# Design review: a minibinder for an IS116/IS110/IS902 transposase

The target is a transposase IS116/IS110/IS902 C-terminal domain-containing protein from Alphaproteobacteria: MATRQKRRALLTARKLLQEKALAIENDLRGLLRNFGLKVGVVGTVKFEDRIRELVDGRCELAEIVTPLLEALCKLREQFTVLHRRLLRIVRDDEVCPRLMTISGVGPVVALAYTARIDIPQRFRISKTVGFILGLTPVLNQSGESHRVGRVSLCGDG

The starting design is a three-helix, 67-residue minibinder: SNEDFAIIRAMLVQESEEILRLRFEKLQFQMQDAIEDGDDSEEMREIKRLMSLSMEVIEALIAEMHQ

In silico complex, binder last:
């Protein structure tokens, strides 16, 4: 379905931006460490300022680092754009909020689950999964034959 | 049941393996910096906790894949 394809593309693009941003951050830490400069324990918000502080007064190093910082900042900007779009899709989905009641399942995992309907048959027949998550209609859409009757959703609220 | 959680955990591995690796690498840098500076702060304790949690998640998912 076009919807699942679009969700997979969004997840893939978002993951790629995050991977490249993290990779650049790690490369900057390693690069600066080779010059005896330690970034230390800083969060995302302070990372850019910390890098600029470390290379202040080191013009040749700053010229190398600045393009990497600019790429990192752009990657983070575009990641945020896709992440906000993901959150909106998850908020408006019927299944994702129910999945997120499971410990360790956030918006990204919930959307990934709905985008990958190909779940082994033996897992699809679990009554616990069907009752708790309300996923039986979704699992049946993945090519299950019509010989299995509808499993009623647990109606207690 | 364990089967239901195994499905969800398998999807967690597929979606987060590379990110977990990259986050673990970042934590290694921060830990090494803190150790060399003799830092025994709350930030150092949090880094140790996150590294342990990340290893536990990775090991648990690997063990589940062998079933």
């Amino acid at each position: 379905m076009a919807t699942r394809q679009k969700r997979r593309a969004l997840l893939t693009a978002r993951k790629l931006l995050q991977e490249k941003a993290l990779a650049i951050e790690n490369d900057l830490r390693g690069l600066l460490r080779n010059f005896g400069l330690k970034v230390g324990v800083v969060g995302t918000v302070k990372f850019e300022d910390r890098i600029r502080e470390l290379v202040d007064g080191r013009c040749e190093l700053a010229e190398i680092v600045t393009p990497l910082l600019e790429a990192l900042c752009k990657l983070r900007e575009q990641f945020t754009v896709l992440h906000r779009r993901l959150l909106r899709i998850v908020r408006d989905d019927e299944v994702c909020p129910r999945l997120m009641t499971i410990s360790g399942v956030g918006p990204v995992v919930a959307l990934a689950y709905t985008a990958r309907i190909d779940i082994p048959q033996r897992f699809r027949i679990s009554k616990t999964v069907g009752f708790i998550l309300g996923l039986t209609p979704v699992l049946n859409q993945s090519g299950e034959s019509h010989r299995v009757g509808r499993v009623s959703l647990c109606g207690d609220g | 049941s364990n089967e239901d959680f195994a499905i969800i955990r398998a999807m967690l591995v597929q979606e987060s393996e590379e990110i977990l690796r990259l986050r673990f690498e970042k934590l290694q840098f921060q830990m090494q910096d803190a150790i060399e500076d003799g830092d025994d702060s709350e930030e150092m304790r949090e880094i140790k906790r996150l590294m342990s949690l990340s290893m536990e998640v990775i090991e648990a998912l690997i063990a589940e894949m062998h079933q």

At the start, binder helix 2 lies along the target's helical stretch from Q18 to R33 and reaches its K38–V41 loop. Binder helix 1 rests against target I102, V109, A112, Y113 and nearby residues, while helix 3 touches target V41. All structures and binding outcomes here are model predictions, with no experiment behind them. Each round makes substitutions in the reference, the best design so far, and is compared with it.

Round 1. Q14->D + E15->I alters the binder loop between helices 1 and 2. Q14 hydrogen-bonds to target K15 and R116, and E15 only grazes target K15 and A112. The predicted interaction suffers. The variant cannot be placed reliably, so its contacts are unknown. The shorter aspartate may miss glutamine's hydrogen bonds, but either substitution could be responsible.

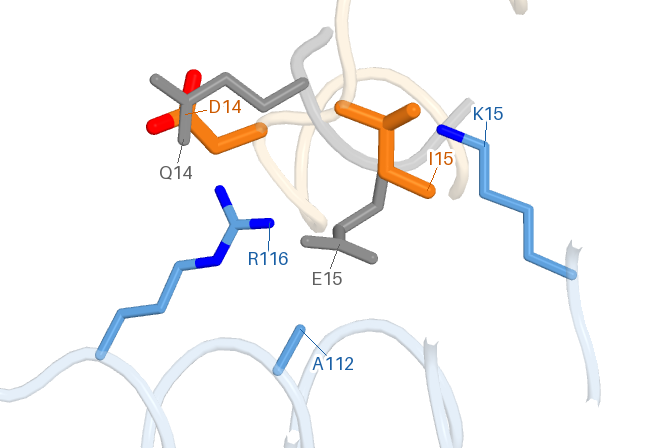
Q14->D + E15->I on the earlier pose near target K15, A112 and R116, with old side chains gray, new ones orange and target residues blue. Only one of the repeated predictions is pictured each time, with dashes for its possible hydrogen bonds; some don't hold up in repeat predictions, and the text doesn't count them.

Round 2. E15->R + D33->E reverses a charge in the same loop and lengthens an acid on helix 2. E15 has little contact, whereas D33 forms a salt bridge with target R33, rests against target K38 and G40, and hydrogen-bonds to the G40 backbone. Introducing the pair lowers predicted affinity, and no dependable pose emerges. Glutamate keeps the charge but may overreach, although the new arginine could also be at fault.

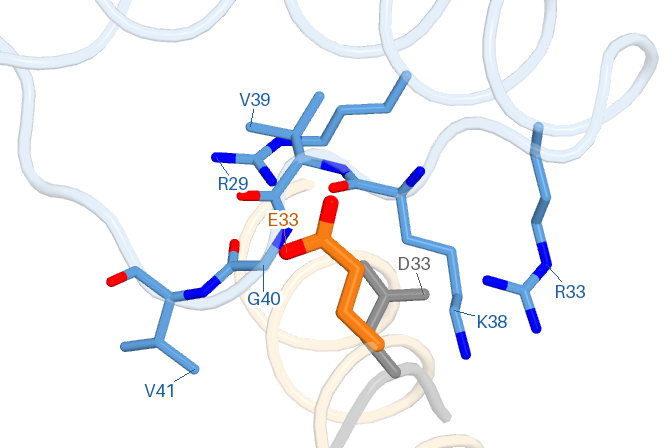
D33->E on the earlier pose, beside target R33, K38 and G40.

Round 3. D33->H alone puts an imidazole ring in place of the acid that links target R33 and G40. The variant is likely a poorer binder than the reference, and its placement is uncertain. Histidine is bulkier and has no negative charge, so it presumably cannot reproduce the salt bridge.

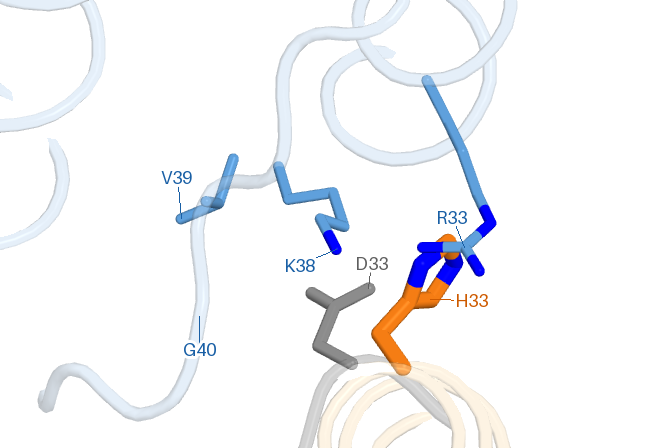
D33->H on the earlier pose, beside target R33, K38 and G40.

Round 4. D33->A trims the same acid, with its salt bridge and backbone hydrogen bond, to a methyl group. The modelled interaction weakens, again without a trustworthy pose. Since small and bulky replacements both lose, the missing carboxylate is a likelier explanation than crowding.

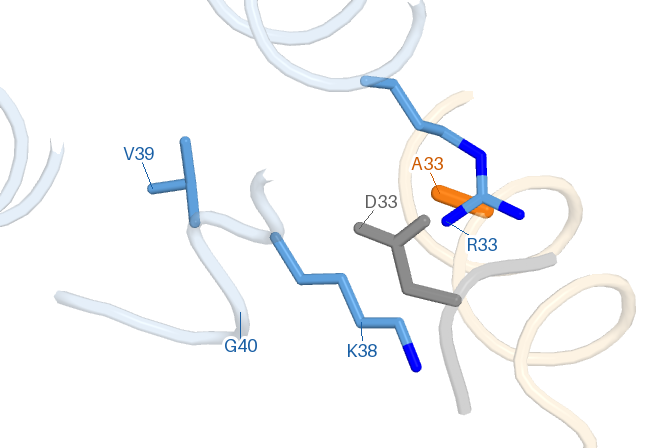
D33->A beside target R33, K38 and G40.

Round 5. Q14->N + R23->Y shortens the loop amide that bonds to target K15 and R116, and replaces a helix 2 arginine that brushes target Q18 and L22. Introducing both raises predicted affinity, and the variant becomes the reference. The binder adopts a different pose, with N14 against target V109 and Y23 making no consistent contact. The gain may come from this repositioning and cannot be assigned to either substitution.

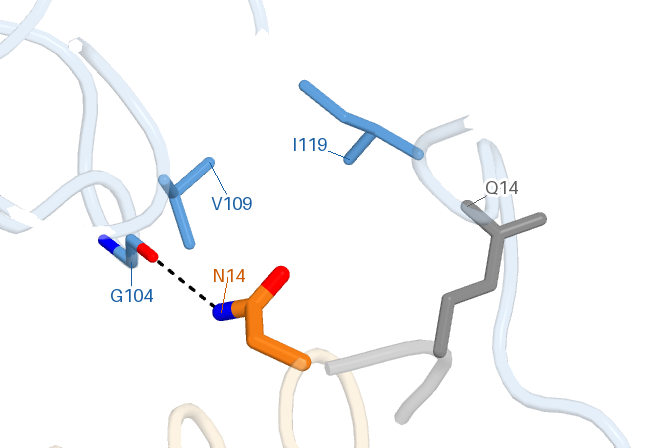
Q14->N near target G104, V109 and I119, with the old binder laid onto the new pose.

Round 6. I7->L swaps isomers on helix 1, at a position that has no stable target contact in the current pose. The result is likely a weaker binder than the reference. The pose shifts, and leucine finds no lasting partner either, so the contacts leave the loss unexplained.

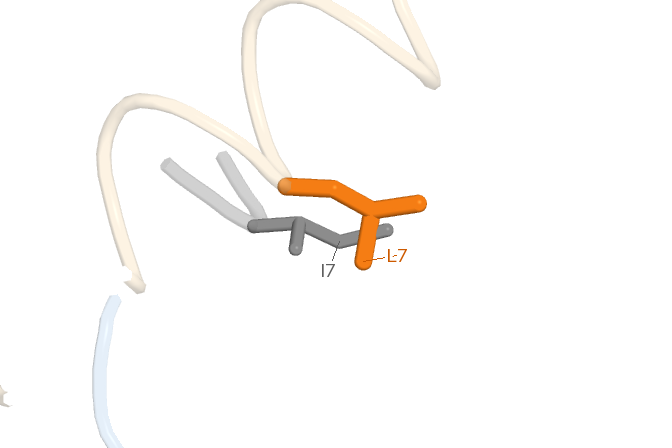
I7->L, with no target residue near enough to be drawn.

Round 7. M11->F places an aromatic ring on helix 1, where the methionine now lacks any regular contact. The predicted interaction benefits, and F11 is carried forward. The ring has no steady partner at this stage, but the pose shifts. Binder Y23 now hydrogen-bonds to target Q18 and packs against target L22, while binder E18 comes close to target E19, a like charge. Binder L20, F24 and Q28 lose their contacts with target T128, I132 and L135, respectively. The benefit seems indirect, perhaps through better seating of Y23.

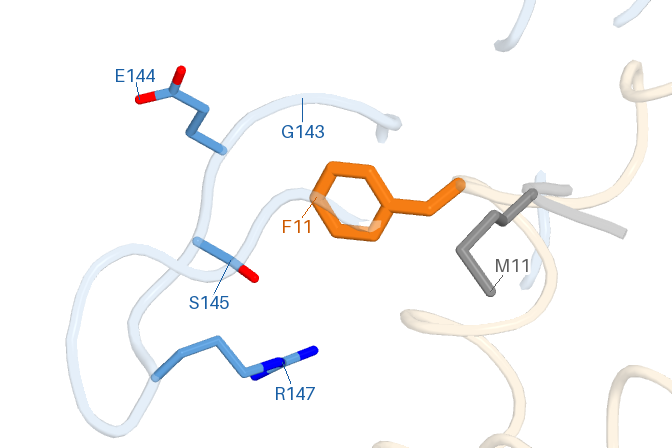
M11->F near target G143, E144, S145 and R147, with the old binder laid onto the new pose.

Round 8. N14->D + E64->M adds a charge to the loop and removes one from helix 3. N14 now only skims target I119, P120 and R122, and E64 has no consistent contact. Introducing the pair sharply lowers computed affinity. The binder takes another pose, in which D14 grazes target K15 and M64 grazes target V129 and L153. Neither gains a firm hold, and their effects cannot be separated.

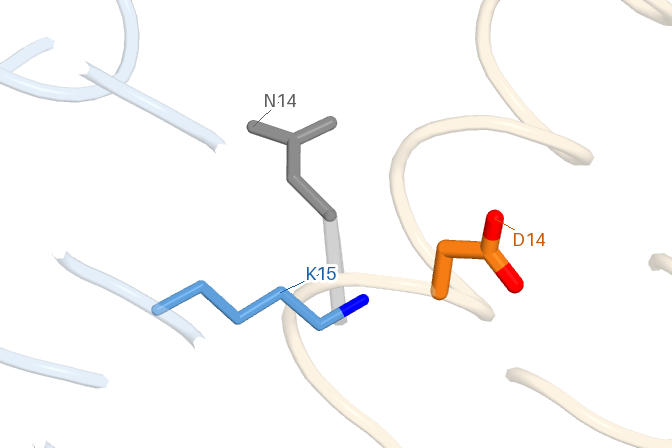
N14->D near target K15, with the old binder laid onto the new pose.

Round 9. I7->E + N14->S puts an acid on helix 1 and a smaller polar residue in the loop. I7 has no regular partner, and N14 lies lightly against target I119, P120 and R122. The variant is likely a far poorer binder than the reference. In its different pose, E7 has no stable contact and S14 just reaches target V109 and R124. Either substitution might unsettle the way helix 1 and the loop sit.

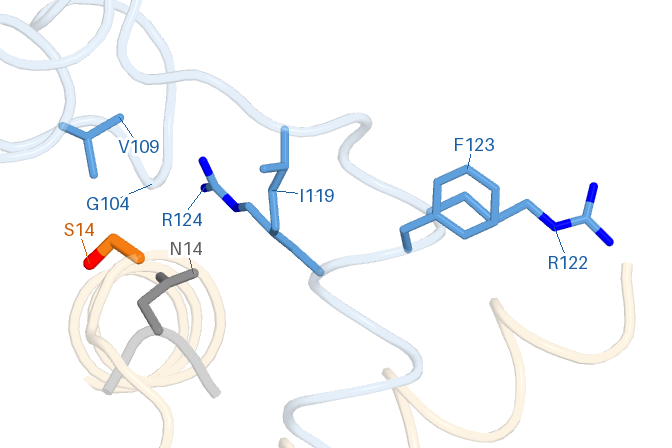
N14->S near target V109, I119, R122 and R124.

Round 10. N14->W alone puts a large indole in place of the amide that skims target I119, P120 and R122. The modelled interaction suffers badly. W14 makes no lasting contact. As the pose shifts, binder F5, Q30 and D37 pick up target I102, V41 and K38, respectively, and binder E18 leaves target E19, but binder Y23 loses its hydrogen bond to target Q18. Every replacement of N14 tried loses, suggesting that asparagine helps shape the loop, though only this round isolates the position.

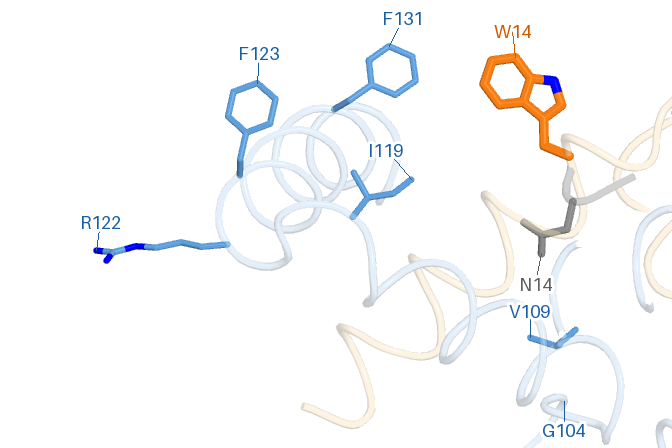
N14->W near target V109, I119, R122 and F131.

Round 11. Y23->H changes the helix 2 ring that hydrogen-bonds to target Q18 and lies against target L22. Introducing histidine greatly reduces predicted affinity and leaves the binder's position unresolved. The shorter, more polar ring probably cannot both reach the glutamine and cover the leucine.

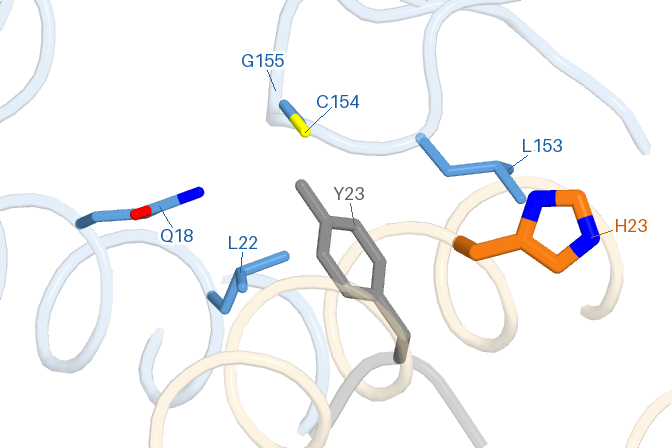
Y23->H on the earlier pose, near target Q18 and L22.

Round 12. A34->D adds an acid to helix 2, where alanine makes slight contact with target V41. This is likely a poorer binder than the reference. The pose shifts and binder E36 gains contact with target K38, but D34 still only brushes the valine. A charge beside that nonpolar side chain may carry a cost with no partner to repay it.

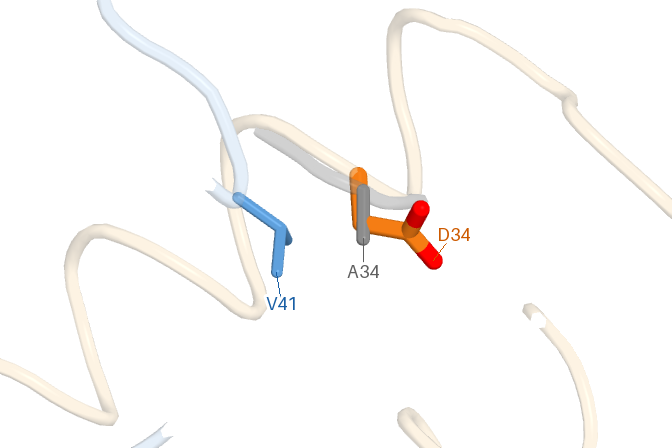
A34->D beside target V41, with the old binder laid onto the new pose.

Round 13. E43->Q neutralizes a helix 3 acid that currently has no steady target contact. The predicted interaction deteriorates markedly. Yet in the shifted pose Q43 meets target V41, binder F11 and L12 reach target A112 and V109, and binder Q30 hydrogen-bonds to the backbone of target V42. Binder E18 also moves away from target E19. These apparently helpful changes do not explain the loss.

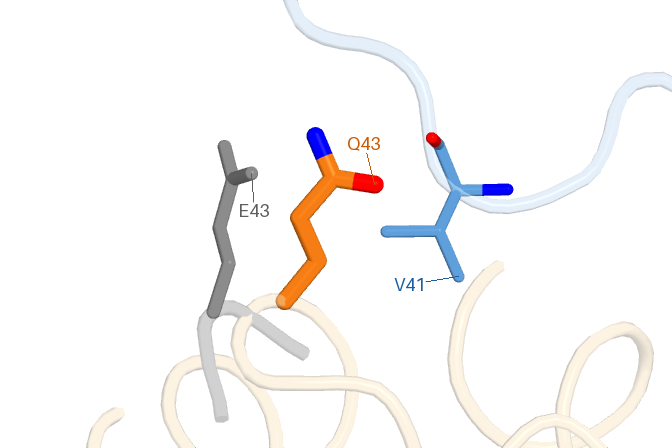
E43->Q beside target V41, with the old binder laid onto the new pose.

Round 14. F29->L + E43->R shrinks a helix 2 side chain and reverses the helix 3 charge. F29 covers target N26, R29, G30 and R33, while E43 has no fixed partner. Introducing both cuts computed affinity steeply, and no reliable pose is found. Leucine may cover the helix less well, and arginine may be unwelcome near this basic part of the target. The round cannot distinguish the two.

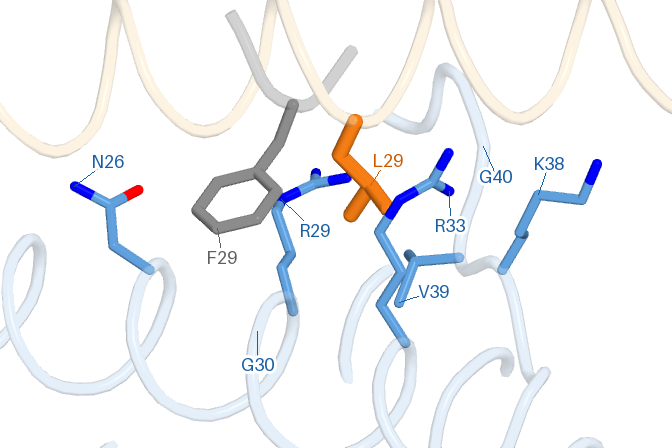
F29->L on the earlier pose, facing target N26, R29, G30 and R33.

Round 15. Q30->M replaces a helix 2 amide that only lightly touches target R29, G40, V41 and V42. The variant is likely a much better binder and becomes the reference. With a shift in pose, M30 packs against target R29, V41 and I132, although binder F29 loses contact with target R33. A flexible, nonpolar chain plausibly suits the space between the valine, the isoleucine and the aliphatic stem of the arginine.

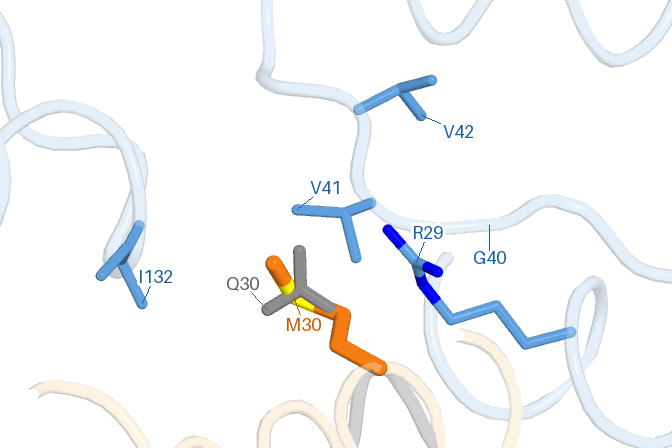
Q30->M among target R29, V41 and I132, with the old binder laid onto the new pose.

Round 16. E18->Y removes the helix 2 acid that sits close to the like-charged target E19. The modelled interaction suffers, even though Y18 packs against that glutamate and the apparent repulsion is gone. The contacts offer no explanation, though an acid near the start of a helix can stabilize it, and binder E18 may do so.

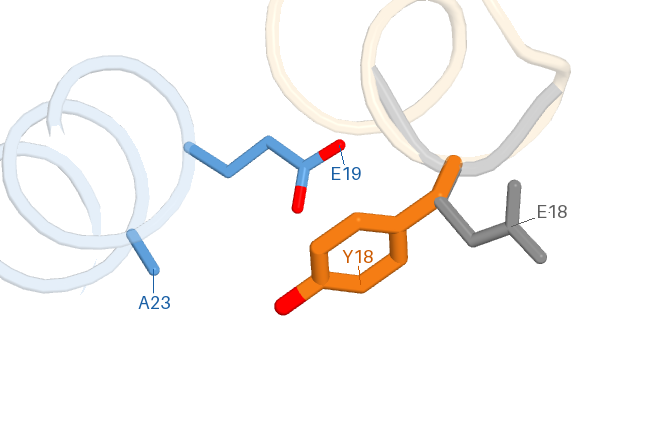
E18->Y beside target E19 and A23, with the old binder laid onto the new pose.

Round 17. M30->Y puts a ring where methionine nestles among target R29, V41 and I132. Introducing it lowers predicted affinity by a wide margin. Y30 keeps those neighbors and adds hydrogen bonds to the backbone of target V42 and I132, but the pose shifts. The rigid ring may pry the surfaces apart or bury its hydroxyl at a net cost. With glutamine also trailing methionine, nonpolar fit appears to matter more here than hydrogen bonding.

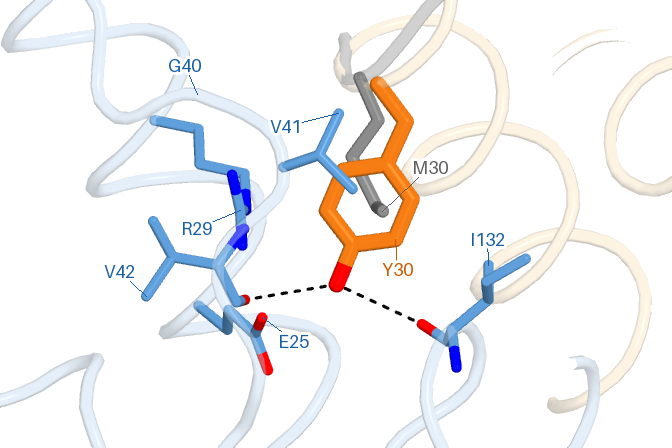
M30->Y among target R29, V41, V42 and I132.

Round 18. F29->G removes the binder ring that covers target N26, R29 and G30. The variant is likely far weaker than the reference. G29 only grazes target R33. Binder E25 loses its hydrogen bond to target N26 and approaches the like-charged target D27, while binder D37 gains a salt bridge with target K38. The probable causes are the lost packing and glycine's tendency to loosen a helix.

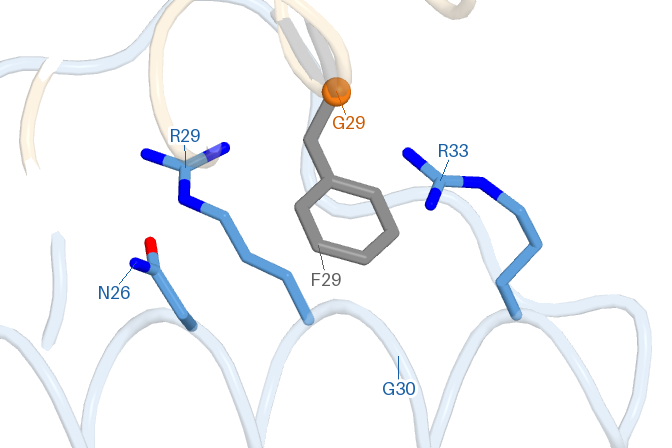
F29->G facing target N26, R29, G30 and R33.

The best design overall comes from round 15, carries M11->F + Q14->N + R23->Y + Q30->M, and is predicted to bind far better than the start: SNEDFAIIRAFLVNESEEILRLYFEKLQFMMQDAIEDGDDSEEMREIKRLMSLSMEVIEALIAEMHQ

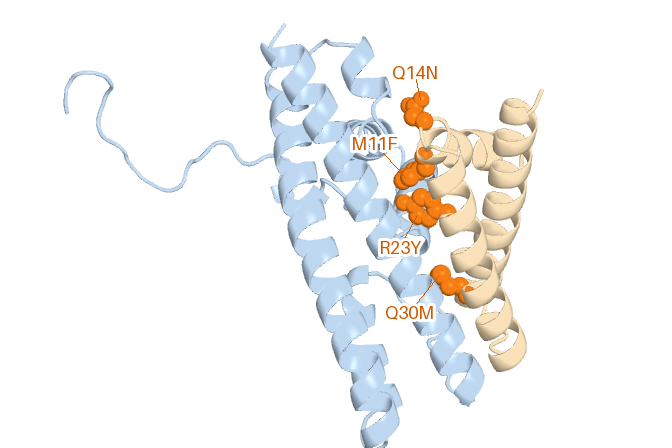
The whole final complex, with the target pale blue, the binder pale orange and side chains that differ from the start as orange spheres.

In the final, confidently modelled interface, helix 2 still follows the target's Q18–R33 stretch, but helix 1 has new partners. Binder F11 lies against target P107, S126, V129, G130 and L135, binder I7 meets target R122, I125 and S126, and binder N14 hydrogen-bonds to the backbone of target T101. Binder L27, I47 and M51 add nonpolar contacts around target I132 and L133.

The predictions favor a binder anchored by helix 2. They call for tyrosine at binder position 23 to reach target Q18 and L22, phenylalanine at 29 over target G30, flexible, nonpolar methionine at 30 between target V41 and I132, and aspartate at 33 for target R33 and the G40 backbone. They also favor phenylalanine at binder position 11, isoleucine at 7 and asparagine at 14, and keeping the glutamates at 18 and 43, whose value the contacts do not reveal. They disfavor shrinking the binder's rings at 23 or 29, removing the acid at 33, adding one at 34, and placing tryptophan at 14 or tyrosine at 30. On this target, neither an extra contact nor a relieved charge clash is enough to signal better predicted binding.